# Side-chain swaps in a minibinder against a KDO 8-phosphate phosphatase

The target was 3-deoxy-D-manno-octulosonate 8-phosphate phosphatase from a Myxococcales bacterium.

Target sequence: MKTPPFHITRAQVAARASRVRLVLVDNDGTLTDGQCYYTARGEEMKVYSLRDGIGVQLLREAGVETAIVSREASEIAARRAETLKLPYTFLGVENKLEHLAQIEATTGFKRDVMAYMGDDVGDLEIMRALSAVSLVGTPADGHGLLRDHAHFISDKPGGHGAFRAFAEWLLAWRA

Starting binder: MMTRKEAARAAAELIAEFLYEKGFGDEDGEPFSVDYTDSGHVILEAERETADFLLSNPEYKRRRRERLR

A model of the two together, with the target as the first chain:
């Protein structure tokens, strides 16, 4: 089992993982590969990993829900959340850290039971805040600043099963 | 002239047709699903290998160009 980065003990990781009730996750670059695919006619398509959908199911079976938190007010992300039957979705969120209190109010969960996975600088502030009280992860291709501060760095890139890897890592500690 | 929604539906239908023709979605279950939105977006959920096959395939690219021209 990998030693967690950034000065928390194995016992602390296990304790935090046992408390997790909600995993907040960025959409673009974490659940997707960060690419936007266009046709000659300009239709926008995003591609999601089927394996990340299984990760959501695994968490749910253990009593842990998932919520997308995205800067974009994206119909695509909304439809993904609907397909995954996510009970909470936060779109059009300009500043994710400033929105965290509203996430707490909406869900009824406190931040110390919220894990987070994100991939880019817009995730840095909320990941730092949550890393103090819970567990945070990033994909293999996550921004260097996030990789420097994450408790978990997936061996998978965003959109290639990175979220499922985080889900399985969290669940492994809860045994 | 197609609307954005009609074009997205046609694109989603082509993706499903193409992948089924190539043998995806047999007895082991579907390694993909595809949907579209009212605003003309397409959403593909897939095994990465399935998505890569589709997106790099010249026959698919040709058929998409023809159907959506």

All structures and binding outcomes here were predicted by computation, and none was measured.

## Round 1

Binder Gly40, which grazed target Glu43 and Glu44, was swapped to Arg, and Ile43, packed against target Tyr48, Ile76 and Arg79, to Glu. Predicted affinity was far lower than for the starting design, which remained the running best. No reliable complex emerged. Charge at a greasy contact, or crowding at position 40, could explain this.

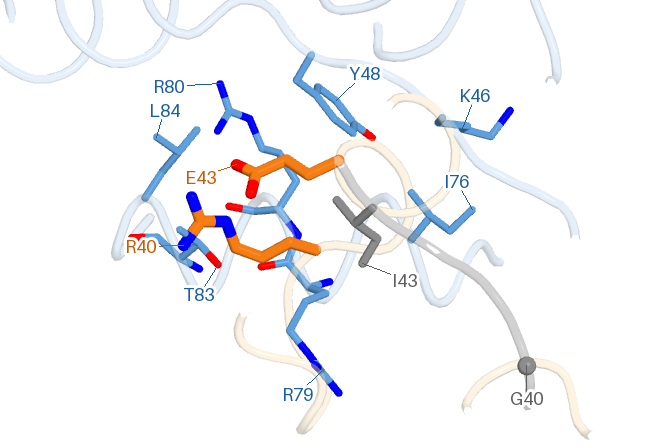
Binder Gly40 to Arg and Ile43 to Glu near target Tyr48, Ile76 and Arg79, with old side chains gray, new ones orange and target residues blue. These views use one predicted model apiece and draw its polar contacts as dashes; a bond that most other predictions lack is treated as absent in the text.

## Round 2

The binder swaps were Asp35 to Tyr and Glu47 to Leu. Asp35 had formed a salt bridge with target Arg79, and Glu47 with target Arg51 while also touching Leu50. A large predicted loss followed. The binder's placement became uncertain, perhaps because both charge pairs were removed together.

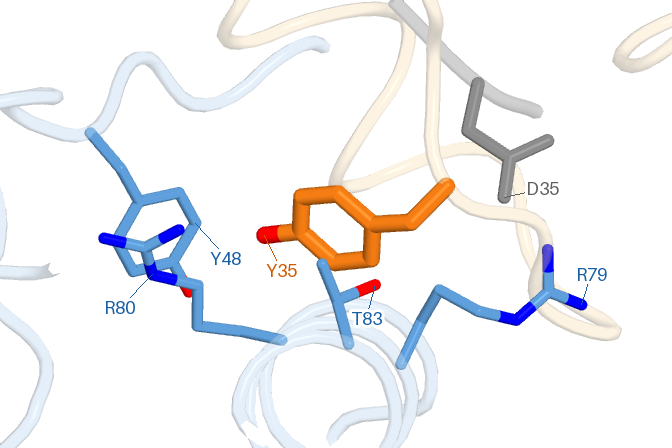
Binder Asp35 to Tyr near target Arg79 and Arg80.

## Round 3

Binder loop residue Glu47, beside target Leu50 and Arg51, became Asp, and helical Arg64, resting on target Thr39, became Met. Predicted binding was improved, making this the running best. Both new residues touched the target only lightly, while binder Ala7 and Arg65 gained packing on target Arg41 and Ala40, respectively. The helices may have settled better, but neither swap could be credited alone.

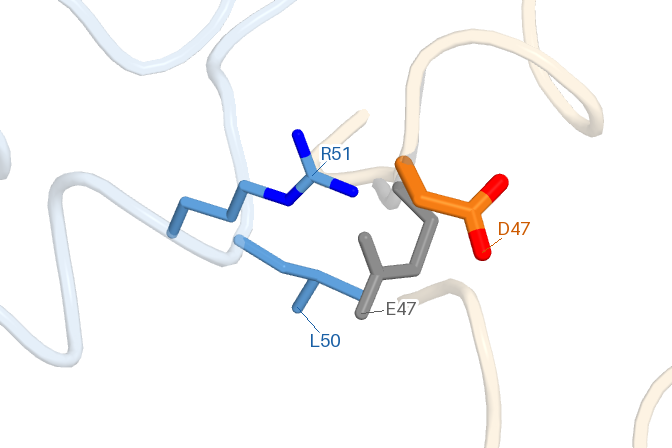
Binder Glu47 to Asp beside target Leu50 and Arg51.

## Round 4

Binder Leu44 went to Glu, and Asp47, which brushed target Leu50, returned to Glu. Leu44 had covered target Val47 and made backbone hydrogen bonds with target Lys46 and Tyr48. The pair was computed to be strongly unfavorable, and no dependable pose was found. Since Glu47 had been tolerated earlier, charge at position 44 was the likelier cause.

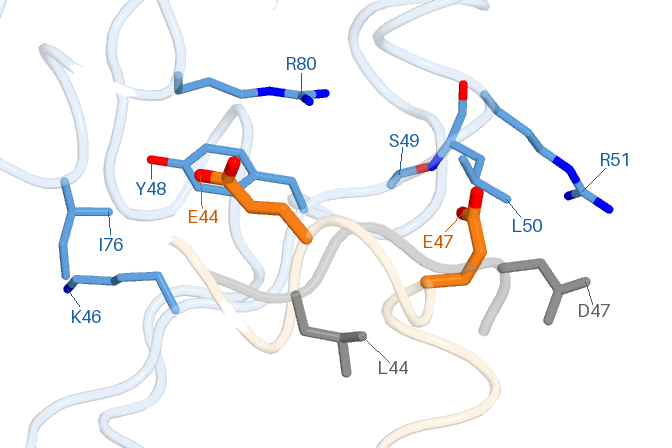
Binder Leu44 to Glu and Asp47 to Glu with target Lys46, Tyr48 and Arg51.

## Round 5

Binder Pro31, a loop residue just reaching target Leu50, was swapped to Leu, and Leu44, over target Val47, to Tyr. Predicted affinity was much lower. The complex was poorly defined; the ring may have fitted badly, or the loop may have needed proline's rigidity.

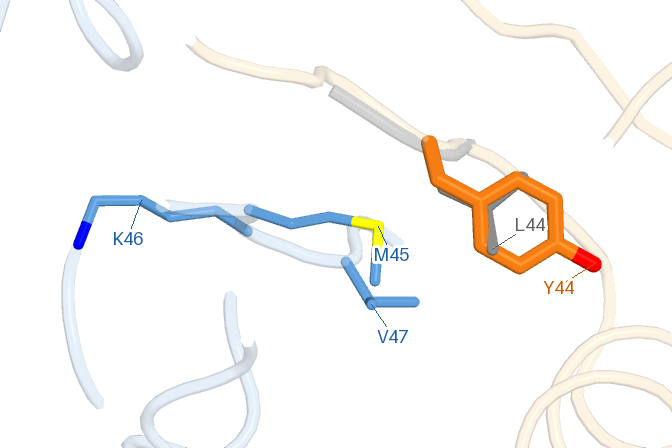
Binder Leu44 to Tyr near target Met45, Lys46 and Val47.

## Round 6

The helical binder swaps were Ala11 to Asp and Leu68 to Phe. Ala11 had skimmed target Thr39, and Leu68 had packed on target Thr39 and Arg41. Predicted binding was essentially unchanged, and the running best stayed. Both new residues packed on target Arg41, with Asp11 adding a salt bridge. Lost hydrogen bonds to target Arg41, Glu75 and Arg79 may have offset the gains.

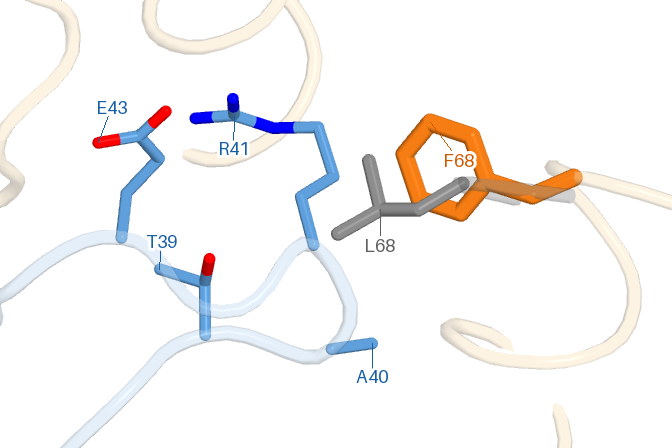
Binder Leu68 to Phe near target Thr39 and Arg41.

## Round 7

Binder Leu44, on target Val47, became Met, and Asp47, at the edge of target Leu50, became Tyr. The predicted loss was large, with no trustworthy binding geometry. Met kept the hydrophobic character, so leucine's shape or the acid at position 47 may have mattered.

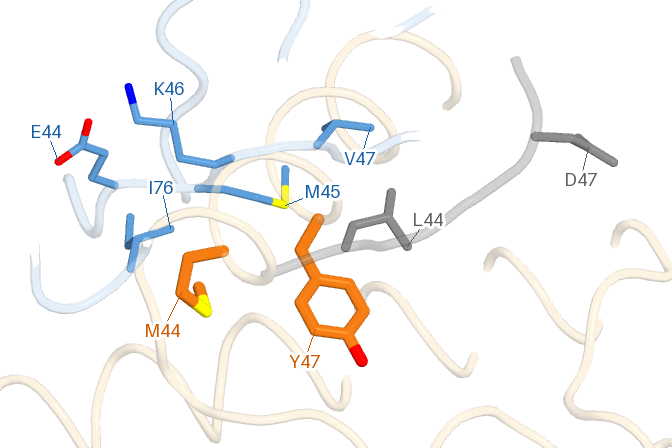
Binder Leu44 to Met and Asp47 to Tyr, shown with target Met45, Lys46 and Val47.

## Round 8

Binder Glu30, a loop residue grazing target Leu50, went to Asn. Strand residue Glu45, which lay against target Leu50 and Arg80 and paired with the arginine's charge, went to Ala. A predicted gain made this the running best. Asn30 had no stable target contact, and Ala45 kept only Leu50. Binder Pro31 now also packed on that leucine, and Asp47 formed a salt bridge with target Arg51. Removing acids beside a hydrophobic side chain plausibly allowed a closer fit.

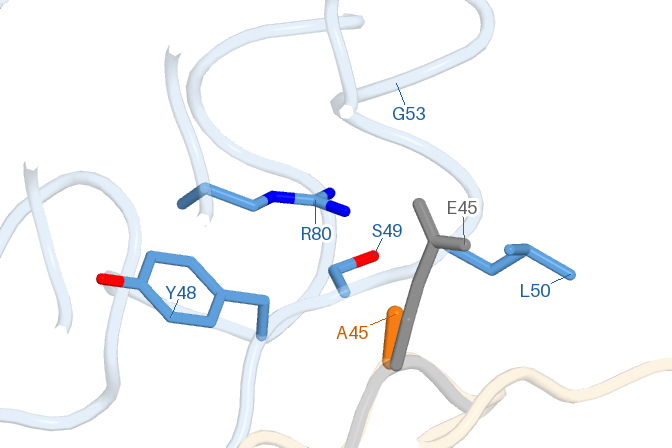
Binder Glu45 to Ala near target Leu50 and Arg80.

## Round 9

Binder Arg4, in the first helix and in marginal contact with target Glu43, was swapped to His. Phe24, a loop residue without lasting target contacts, became Tyr. Predicted affinity was higher, and both swaps were carried forward. His4 hydrogen-bonded to target Glu43 and binder Ala11 packed on target Thr39, although binder Thr37 lost its packing on target Arg79. The new hydrogen bond may have anchored the helix; Tyr24 stayed off the target, and its share was unknown.

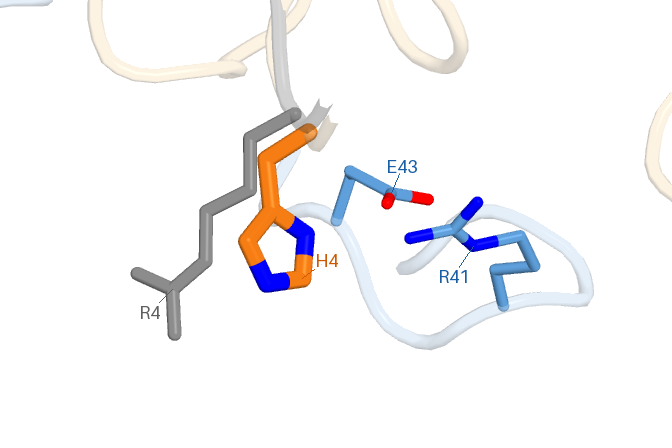
Binder Arg4 to His near target Arg41 and Glu43.

## Round 10

Binder Gly40, close to target Glu43 and Glu44, went to Ile, and Tyr60, a helix residue brushing target Met45, to Leu. Predicted binding was sharply reduced. No credible pose remained, possibly because a branched residue could not adopt glycine's conformation at the start of the strand.

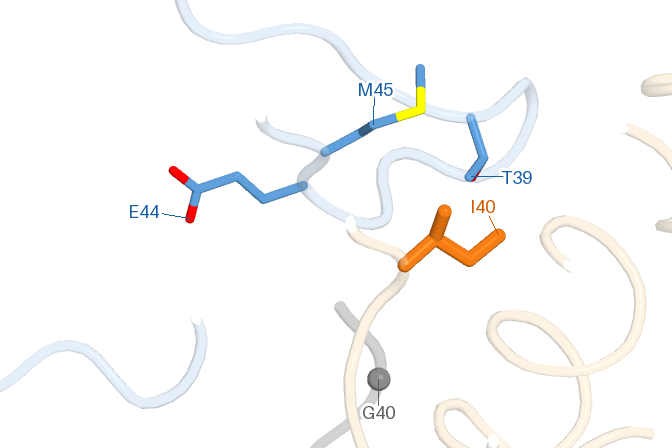
Binder Gly40 to Ile near target Thr39, Glu44 and Met45.

## Round 11

Binder His41, which hydrogen-bonded to target Glu75 and packed on Ile76, became Asn. Leu55, a helix residue against target Tyr37, became Ala. The combination was computed to be highly unfavorable. Asn41 kept the packing but lost the hydrogen bond, Ala55 scarcely reached the tyrosine, and binder Arg48 lost its salt bridge with target Asp33. The smaller side chains probably loosened the interface.

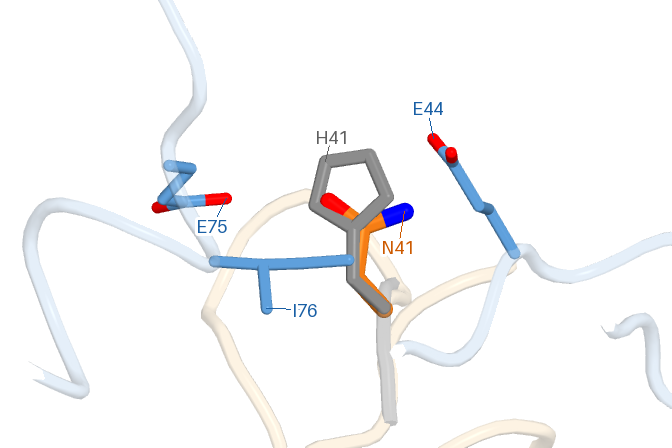
Binder His41 to Asn near target Glu75 and Ile76.

## Round 12

The binder swaps were Ala8 to Met, in light contact with target Glu43, and Leu44 to Thr, over target Val47. Predicted affinity fell steeply, and the binder could not be placed reliably. Thr suits strands but offers less hydrophobic surface, and Met8 may have crowded the helix.

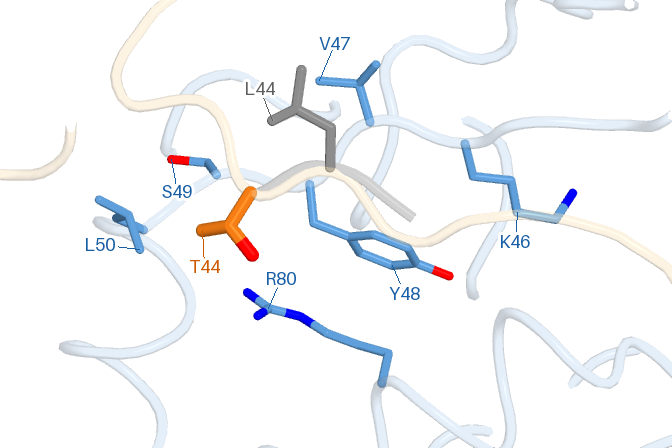
Binder Leu44 to Thr near target Lys46, Val47 and Tyr48.

## Round 13

Binder Gly40, next to target Glu43 and Glu44, was swapped to Asp, and Ala45, packed on target Leu50, to Gly. The result was a heavy predicted loss. Asp40 remained near both glutamates, Gly45 only skimmed target Tyr48 and Leu50, and binder Thr37 and Ser39 each lost a hydrogen bond to target Glu75. Charge repulsion and a floppier strand were both plausible causes.

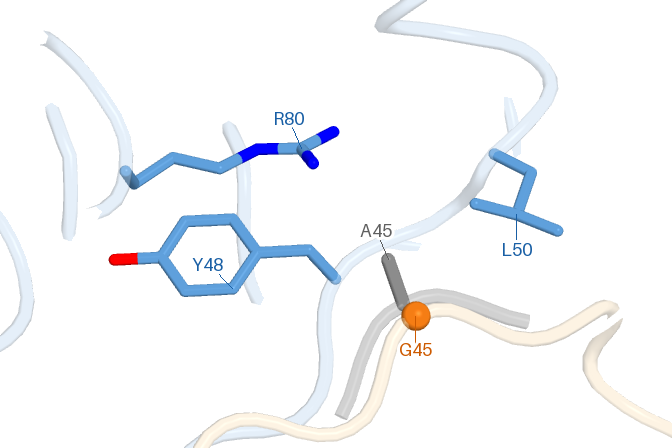
Binder Ala45 to Gly near target Tyr48, Leu50 and Arg80.

## Round 14

Binder His4, hydrogen-bonded to target Glu43, went to Phe, and Leu68, against target Thr39 and Arg41, to Met. Predicted binding was greatly reduced. Phe4 made no lasting target contact, while Met68 packed on target Ala40 and Arg41. The missing hydrogen bond was a likely contributor, though it was not tested alone.

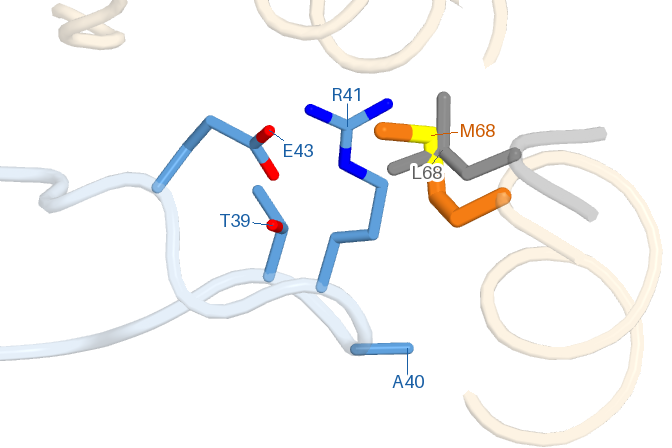
Binder Leu68 to Met near target Thr39, Ala40 and Arg41.

## Round 15

Binder Val42 and Ala46 each became Ile. Val42 had packed on target Met45 and made backbone hydrogen bonds with target Glu44 and Lys46; the Ala46 backbone had paired with target Tyr48 and Leu50. Predicted affinity was far lower. No convincing complex formed, suggesting that extra bulk disturbed the strand pairing.

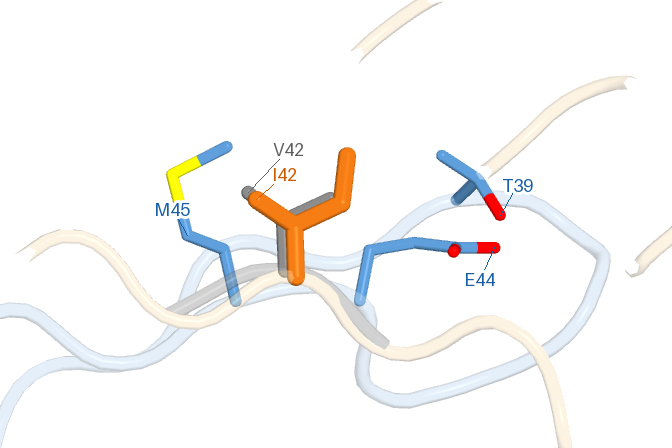
Binder Val42 to Ile near target Thr39, Glu44 and Met45.

## Round 16

Binder Thr37, which packed on and hydrogen-bonded to target Glu75, went to Ser, and Leu44, on target Val47, to Glu. These swaps were computed to be very unfavorable, leaving the pose unresolved. Ser retained the hydroxyl, so suspicion again fell on a charge against the valine.

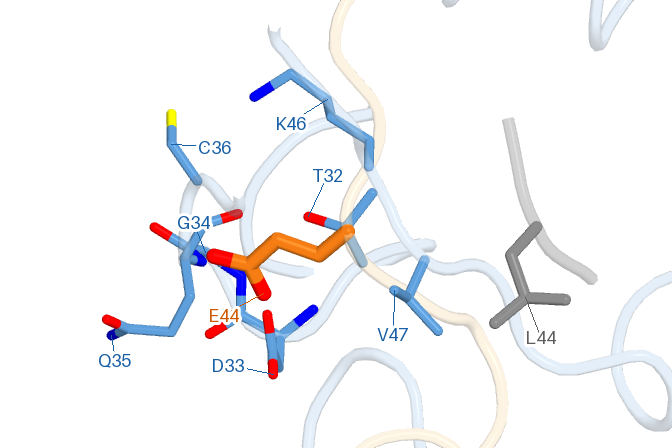
Binder Leu44 to Glu near target Asp33, Lys46 and Val47.

## Round 17

Binder Val42, on target Met45, became Phe, and Ala46, backbone-paired with target Tyr48 and Leu50, became Ile. A large predicted loss resulted, without a reliable pose. Ile46, shared with round 15, could have explained both results, so the tolerance of position 42 stayed uncertain.

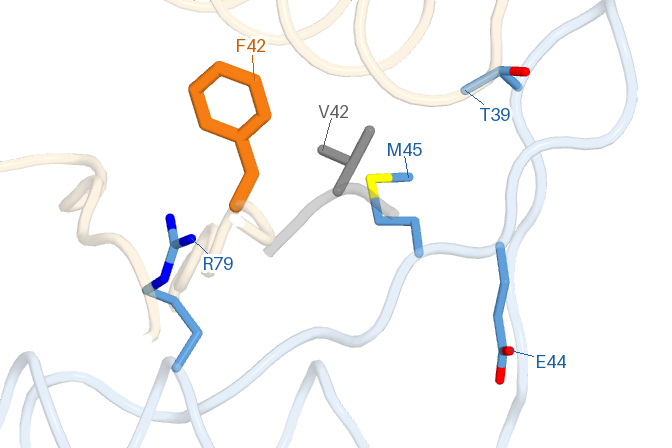
Binder Val42 to Phe near target Thr39, Glu44 and Met45.

## What the predictions favored

The best design overall came from round 9, with a confidently modelled interface and much higher predicted affinity than the start. It carried Arg4 to His, Phe24 to Tyr, Glu30 to Asn, Glu45 to Ala, Glu47 to Asp and Arg64 to Met.

Final binder: MMTHKEAARAAAELIAEFLYEKGYGDEDGNPFSVDYTDSGHVILAADRETADFLLSNPEYKRRMRERLR

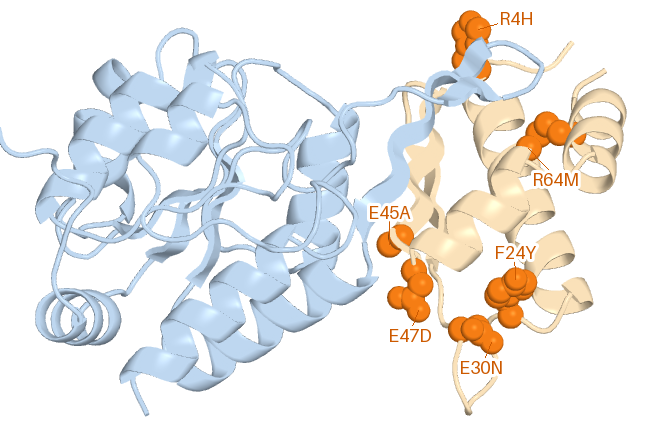
The final complex, with the target pale blue, the binder pale orange and side chains differing from the start as orange spheres.

The predictions favored a binder strand paired through its backbone with target residues 44 to 50. Along it, Val42 covered target Met45, Ile43 met target Tyr48 and Ile76, Leu44 covered target Val47, and Ala45 met target Leu50. Small residues were favored at binder positions 40 and 46.

Around this core, the models favored acids at binder positions 35 and 47 for target Arg79 and Arg51, and Arg48 for target Asp33. Binder Thr37, Ser39 and His41 supplied hydrogen bonds to target Glu75, and His4 to target Glu43. Binder Leu55 packed on target Tyr37, and Leu68 on target Thr39 and Arg41.

Because all swaps came in pairs, individual preferences remained inferences. The predictions argued against replacing binder Leu44 or Gly40, enlarging Ala46, putting charge in the strand's hydrophobic contacts, or trading away the histidines' hydrogen bonds for added contacts elsewhere.